User: What is the target?

Model: It is a DUF504 domain-containing protein from a Thermoplasmata archaeon, possibly just one domain of it.

User: Here are the sequences.

Target: MKIKELINKLKWHPGYDFDRVRIWYISRGKQGNIDYIDGNDIKSIGEIFIETSKASIPYHRILRIEYNGKTIFERQEK

Starting nanobody, numbered sequentially: QVQLQESGGGLVMTGGSLRLSCAVSGRDTNIAVSAWFRQAPGKEREFVSGMVWEFRLTYSADSVKDRFTISRDKTKNTVYLQMNSLKPEDTAVYYCAAVRPRRGVTVSDPSNYDYWGQGTQVTVSS

Computed backbone of the complex, before any changes:
């Protein structure tokens, strides 16, 4: 399942509470800024990025997605 | 509660190689980011290379990225810096640094690190 499809599932399927989602990502900047956003920070789920209260995050910068503190997606080592 | 101890420094000829080690010990050794910094006499401490262990991401300063490789042996709780093709400009005291998991870590920023080793001298002669 692609990252966009997974995030949409977590947001819209009634079996999930999107407020329990956390997404870790590489933020824009030099030398590897690492941060996270929670599901309630996501404003829209676009074709190539998600729009949040802090930033537009391209899917290729997403490192890990957690639900209730449990990892449900993790980017594989290159 | 985390202690860092560097080793492996020394004198080496231009073009040579060294491998630095950073032993991690203490009561709570759950480290999120490890990095190497260096400081030459009269200069500011500069970022060399760092690793976000959970995501297996590495970052290196442009001046060393083709020559130095950071790595980790989780079973030995040890971080390494493999330094190849050494130049006189690499002469410095090398410091290991670490930080436990938290939000908003900038890997290349020394102010983001809570734990520091005492340093190991690397001298590259021509």
């Amino acid at each position: 399942m692609k990252i966009k499809e997974l995030i949409n599932k977590l947001k819209w399927h009634p079996g999930y509470d999107f407020d329990r989602v956390r997404i870790w990502y590489i933020s824009r900047g030099k030398q590897g800024n690492i941060d996270y956003i929670d599901g309630n920070d996501i404003k829209s789920i676009g074709e190539i990025f998600i729009e949040t209260s802090k930033a537009s995050i391209p899917y290729h910068r997403i490192l890990r997605i957690e639900y209730n503190g449990k990892t449900i997606f993790e980017r594989q080592e290159k | 509660q985390v202690q860092l101890q560097e080793s492996g420094g020394g004198l080496v000829m231009t073009g040579g190689s060294l491998r630095l080690s950073c032993a991690v010990s203490g009561r709570d050794t759950n480290i999120a980011v490890s990095a190497w910094f260096r400081q030459a006499p009269g200069k500011e401490r500069e970022f060399v290379s760092g690793m976000v262990w959970e995501f297996r991401l590495t970052y290196s300063a442009d001046s060393v990225k083709d020559r130095f490789t950071i790595s980790r042996d989780k079973t030995k709780n040890t971080v390494y810096l493999q330094m190849n093709s050494l130049k006189p400009e690499d002469t410095a005291v090398y410091y290991c640094a670490a930080v436990r998991p938290r939000r908003g870590v900038t890997v290349s920023d020394p102010s983001n690190y809570d734990y520091w080793g005492q340093g190991t001298q690397v001298t590259v002669s021509s």

Where is the site?

Model: It spans target strand residues including Trp24, Ile26, Asn33 to Tyr36, Leu63, Arg64 and Glu66, plus loop residues Lys30 to Gly32 and Glu77. All structures and effects here come from computer prediction, not measurement. Each step makes replacements in the template, the best nanobody so far.

User: I'm worried that p.Tyr59Ser in CDR2 with p.Val105Phe in CDR3 might wreck binding. Should I be?

Model: Yes, binding is predicted to worsen. Neither the starting nanobody nor this variant docks convincingly, so no contacts explain why.

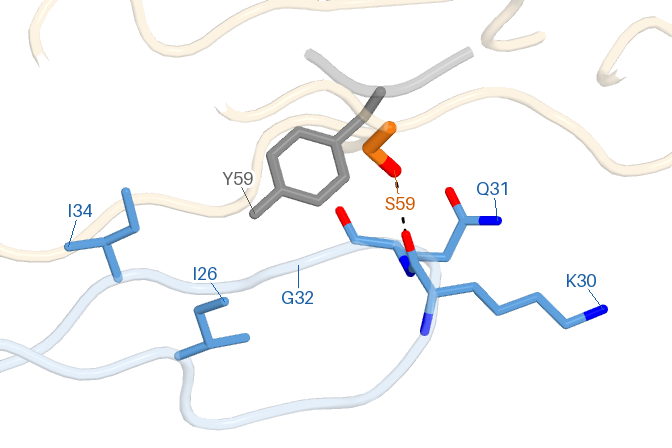
Replacement p.Tyr59Ser near target Gln31, Gly32 and Ile34, with the old side chain gray, the new one orange and the target blue. The close-ups each come from a single predicted structure, whose polar contacts are dashed; the text follows the consensus of the predictions, so the two can differ.

User: Would p.Glu54Ser with p.Phe55Thr, both in CDR2, make a stronger or weaker candidate?

Model: Weaker, by prediction. A charge and an aromatic ring disappear together, and the placement stays uncertain.

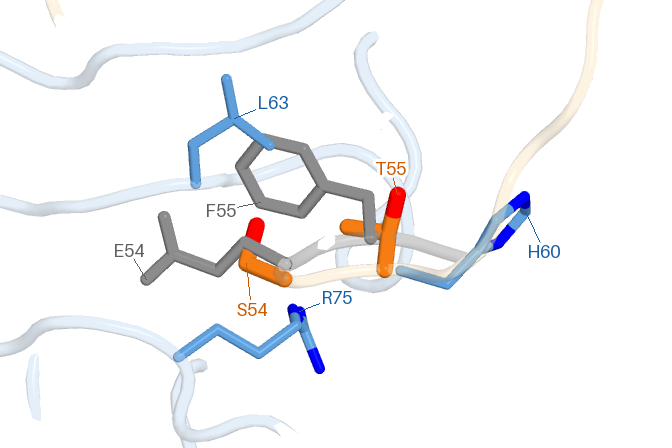
Replacements p.Glu54Ser and p.Phe55Thr near target His60, Leu63 and Arg75, with the old binder laid onto the new pose.

User: Does p.Phe55Tyr with p.Val105Ile improve the fit?

Model: No, predicted binding worsens. Both replacements are conservative, but without a reliable pose the cause is unclear.

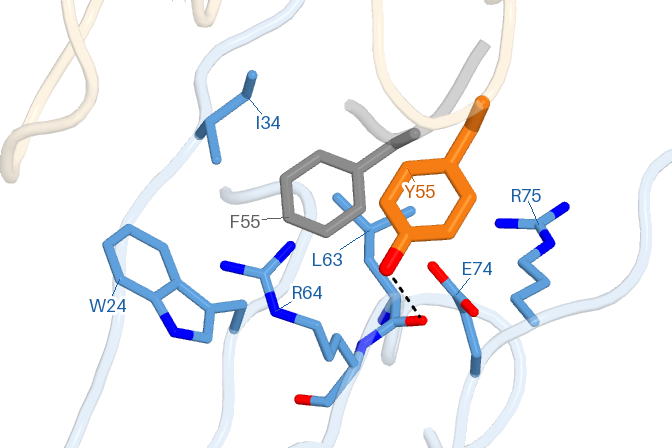
Replacement p.Phe55Tyr near target Trp24, Ile34, Leu63 and Arg64.

User: Should I worry about p.Arg103Glu with p.Thr106Ala in CDR3?

Model: Yes, binding is expected to weaken. The pair reverses a charge and removes a hydroxyl, with no trustworthy interface to interpret.

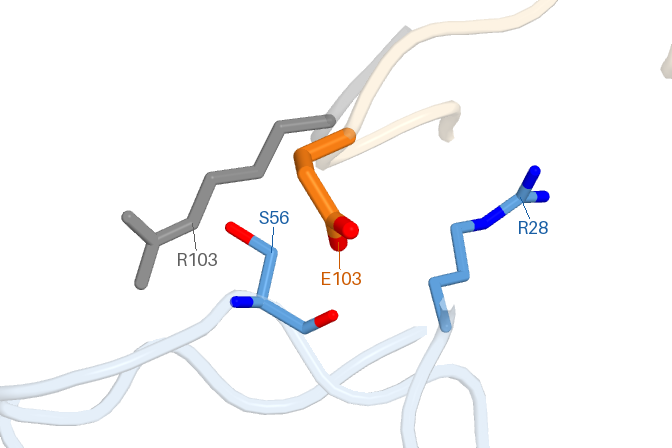
Replacement p.Arg103Glu near target Arg28 and Ser56, with the old binder laid onto the new pose.

User: Is p.Glu54Ser alone stronger or weaker?

Model: Weaker in the model. Losing this glutamate is unfavorable by itself, though the docking is too uncertain to name a partner.

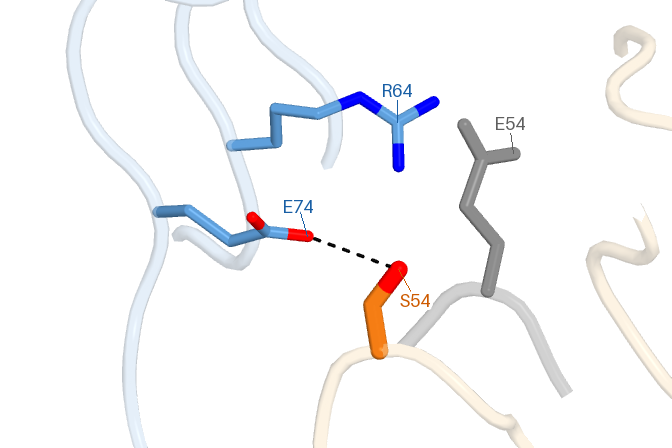
Replacement p.Glu54Ser near target Arg64 and Glu74.

User: Does p.Val107Pro in CDR3 improve complementarity?

Model: No, computed binding worsens. Proline removes a backbone hydrogen-bond donor, but no dependable pose shows whether that matters.

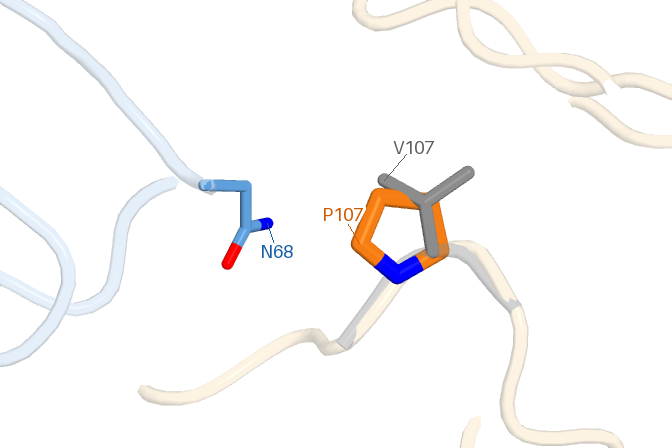
Replacement p.Val107Pro near target Asn68, with the old binder laid onto the new pose.

User: Might p.Tyr59Ile with p.Ser108Thr in CDR3 damage binding?

Model: Yes, a decline is predicted. The placement remains unresolved, and the starting nanobody stays the template.

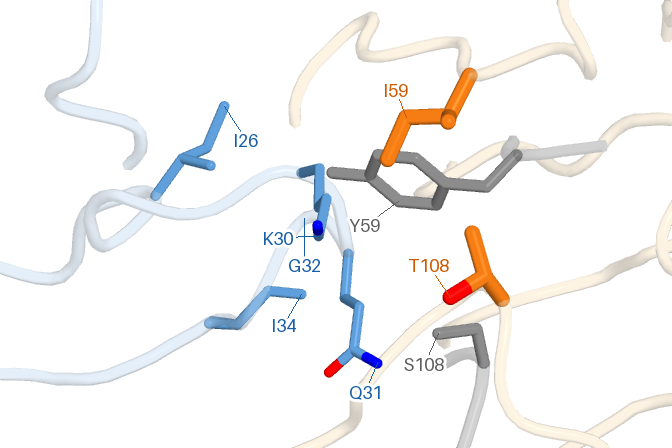
Replacements p.Tyr59Ile and p.Ser108Thr near target Lys30, Gln31 and Gly32.

User: Would p.Ala32Phe in CDR1 with p.Pro101Leu in CDR3 be stronger or weaker?

Model: Stronger, by prediction, and the nanobody now takes a credible pose. Its Leu101 rests against target Trp24 and Ile34, while its Phe32 makes no consistent contact. Covering that hydrophobic patch may help, as may freeing the loop from proline, but neither replacement can be credited alone. Both enter the template.

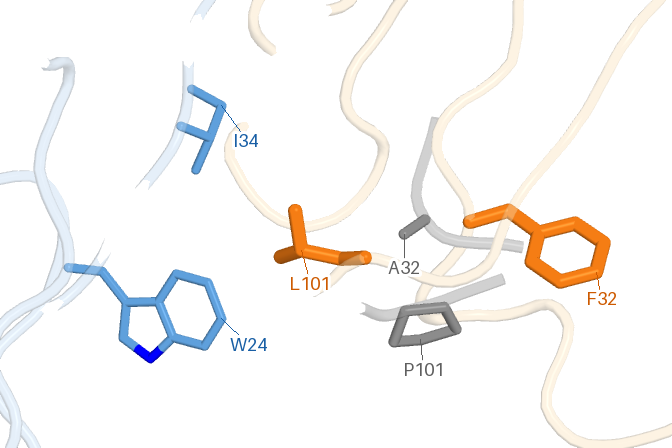
Replacements p.Ala32Phe and p.Pro101Leu near target Trp24 and Ile34.

User: Does p.Leu57Trp in CDR2 with p.Gly104Trp in CDR3 improve the interface?

Model: No, predicted binding worsens sharply, and the pose becomes unreliable again. In the template, Leu57 nestles against target Ile26 and Leu63, and Gly104 forms a backbone hydrogen bond with target Ile34. One or both tryptophans may be too bulky for these spaces.

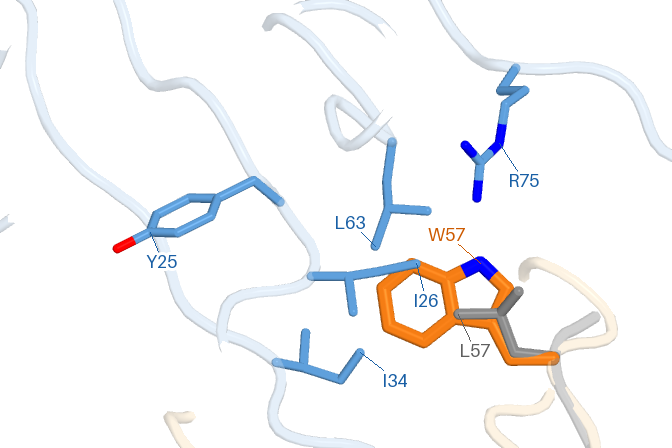
Replacement p.Leu57Trp near target Ile26, Ile34 and Leu63, with the variant laid onto the earlier design's pose.

User: I'm worried p.Ser108Leu might hurt binding. Should I be?

Model: No, it is predicted to enhance it. The nanobody's Ser108 makes hydrogen bonds to the backbone of target Gln31, whereas leucine lies against that residue. Exposed hydrogen bonds compete with water, so nonpolar contact may be worth more here. Leu108 joins the template.

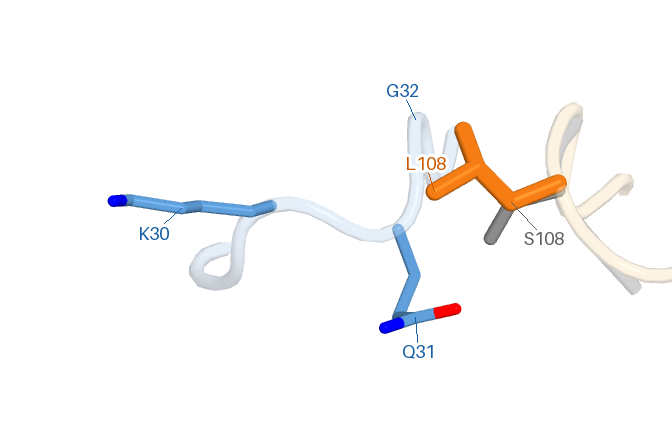
Replacement p.Ser108Leu near target Lys30, Gln31 and Gly32.

User: Is p.Gly104Pro with p.Thr106Asn a stronger or weaker candidate?

Model: Much stronger, the model suggests. Gly104's backbone hydrogen bonds to target Asn33 and Ile34 give way to proline packing against target Asp35 and Tyr36. Like the threonine, Asn106 hydrogen-bonds to target Asn33, but it also leans on that residue and trades packing against target Gln31 for a bond to its backbone.

The wider interface shifts too. The nanobody's Phe32 replaces Leu101 on target Trp24, and its Arg103 loses bonds to target Asp35 and Tyr36. Its Glu54 gains a backbone hydrogen bond to target Arg64, while approaching target Glu66. Proline may brace the loop while asparagine anchors it, though their shares are unknown. Both are carried forward.

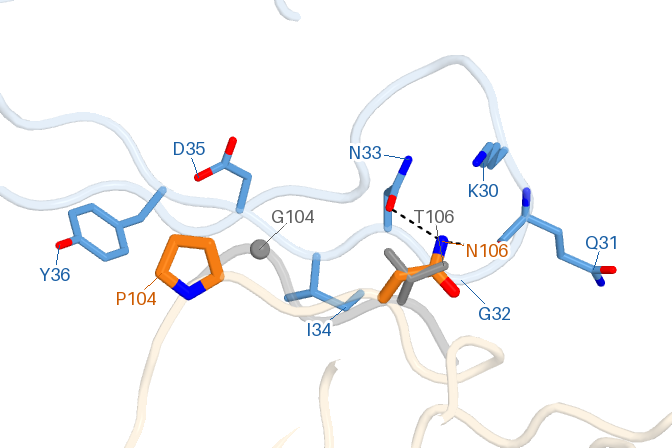
Replacements p.Gly104Pro and p.Thr106Asn along target Lys30 to Tyr36.

User: Does p.Phe32His with p.Tyr59Arg improve complementarity?

Model: No, modelled binding falls steeply. Histidine loses phenylalanine's contact with target Trp24. Tyr59 covers target Gln31 and Gly32, whereas arginine contacts only Gln31, adding a hydrogen bond to its backbone. The nanobody's Leu57 also leaves target Ile26, and its Asn106 loses the bond to Gln31. Lost aromatic packing at either position could be responsible.

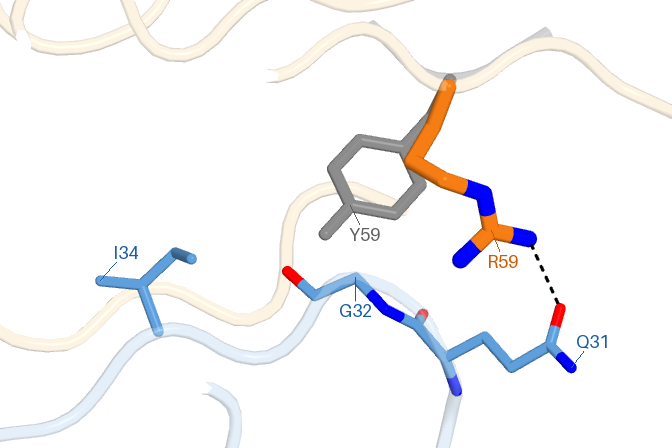
Replacement p.Tyr59Arg near target Gln31, Gly32 and Ile34.

User: Should I worry about p.Glu54Ser on this template?

Model: Yes, binding is predicted to weaken. Serine keeps the backbone hydrogen bond to target Arg64 but loses glutamate's salt bridge and packing there. That attraction apparently outweighs any repulsion from nearby target Glu66.

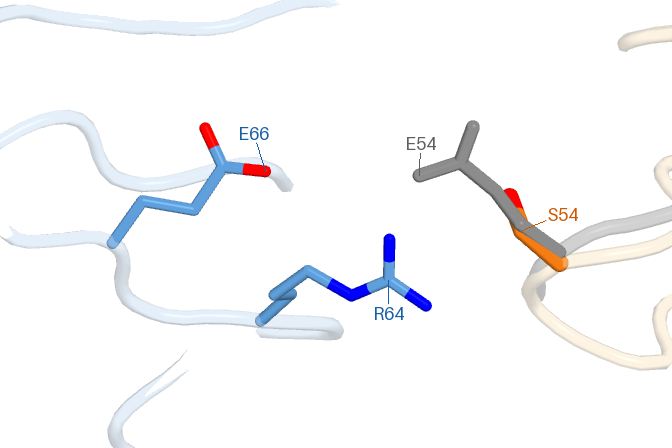
Replacement p.Glu54Ser near target Arg64 and Glu66.

User: Would p.Glu54Ser with p.Phe55Val be stronger or weaker?

Model: Far weaker, by prediction. Ser54 hydrogen-bonds to target Arg64 and Glu74, but the salt bridge is gone. Phe55 sits among target Trp24, Ile34, Leu63 and Arg64, whereas valine touches only target Glu74. The drop exceeds that of p.Glu54Ser alone, which suggests the ring matters.

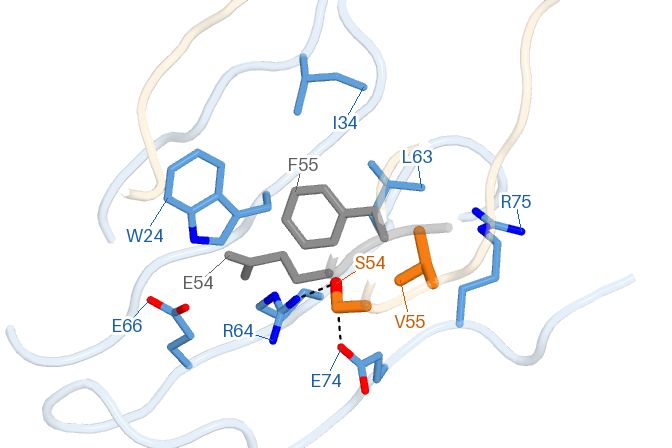
Replacements p.Glu54Ser and p.Phe55Val near target Trp24, Ile34, Leu63, Arg64 and Glu74.

User: Does p.Pro104Val improve the fit?

Model: No, predicted binding is much worse. Both residues lie against target Asp35 and Tyr36, so the contacts do not explain it. Proline's ring may hold CDR3 in a shape that valine cannot maintain.

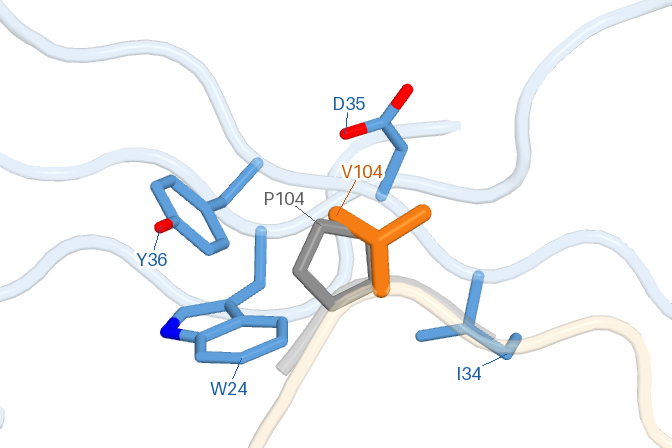
Replacement p.Pro104Val near target Ile34, Asp35 and Tyr36.

User: Might p.Phe55Val alone wreck binding?

Model: Yes, a large loss is predicted. Valine keeps target Leu63 and reaches target Arg75, but gives up Trp24, Ile34 and Arg64. The nanobody's Glu54 also loses its packing and backbone bond with Arg64 and moves near the like-charged target Glu74. Phenylalanine probably both fills the hydrophobic patch and positions its neighbor.

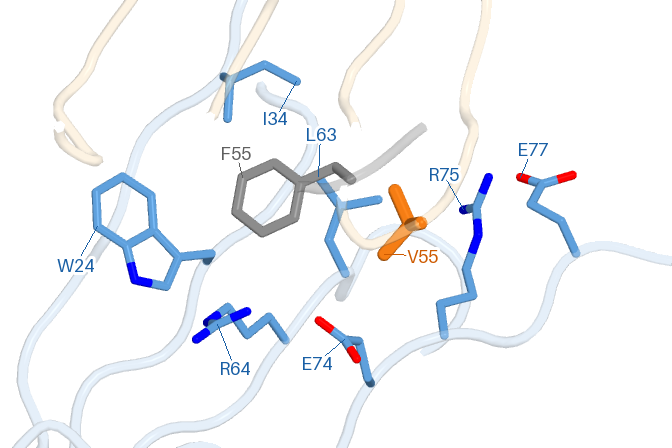
Replacement p.Phe55Val near target Trp24, Ile34, Leu63, Arg64 and Arg75.

User: Is p.Tyr59Ser with p.Arg103Lys stronger or weaker?

Model: Much weaker in the prediction. Serine keeps contact with target Gln31 but loses Gly32, and the nanobody's Asn106 loses its hydrogen bonds to target Gln31 and Asn33. At position 103, arginine and lysine both merely graze target Trp24. That points toward the missing tyrosine, though this pair cannot isolate it.

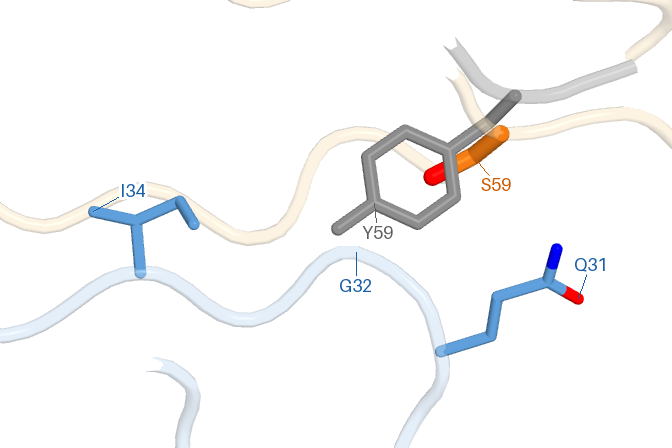
Replacement p.Tyr59Ser near target Gln31, Gly32 and Ile34.

User: Which design is best overall?

Model: It is the template carrying p.Ala32Phe, p.Pro101Leu, p.Gly104Pro, p.Thr106Asn and p.Ser108Leu. It has a confidently modelled interface and is predicted to bind far better than the start.

Its sequence is: QVQLQESGGGLVMTGGSLRLSCAVSGRDTNIFVSAWFRQAPGKEREFVSGMVWEFRLTYSADSVKDRFTISRDKTKNTVYLQMNSLKPEDTAVYYCAAVRLRRPVNVLDPSNYDYWGQGTQVTVSS

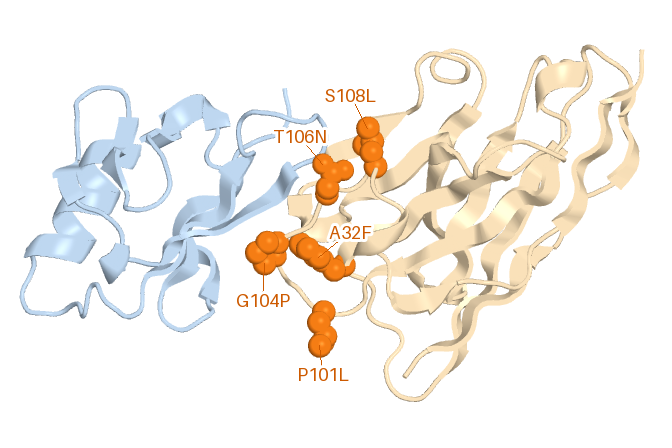
The whole final complex, with the target pale blue, the binder pale orange and side chains that differ from the start as orange spheres.

User: What does this target want from a binder?

Model: The predictions favor hydrophobic cover around target Trp24, Ile26, Ile34 and Leu63, supplied by the nanobody's Phe55, Leu57 and Phe32. Complementary charges flank that patch: binder Glu54 pairs with target Arg64, Arg56 with target Glu77, and Arg102 with target Glu66, although neither arginine is tested.

They also favor a CDR3 that runs along target Gln31 to Tyr36. It has proline at 104, backbone hydrogen bonds from Val105 and Val107 to target Ile34 and Gly32, a hydrogen-bonding asparagine at 106 and a nonpolar leucine at 108. The nanobody's Tyr59 lays its ring over target Gln31 and Gly32.

Single replacements argue against shrinking Phe55, swapping Glu54 for serine, exchanging Pro104 for valine or putting proline at 107. Paired replacements give less certain warnings against tryptophan at 57 and 104, histidine at 32 and removing the ring at 59.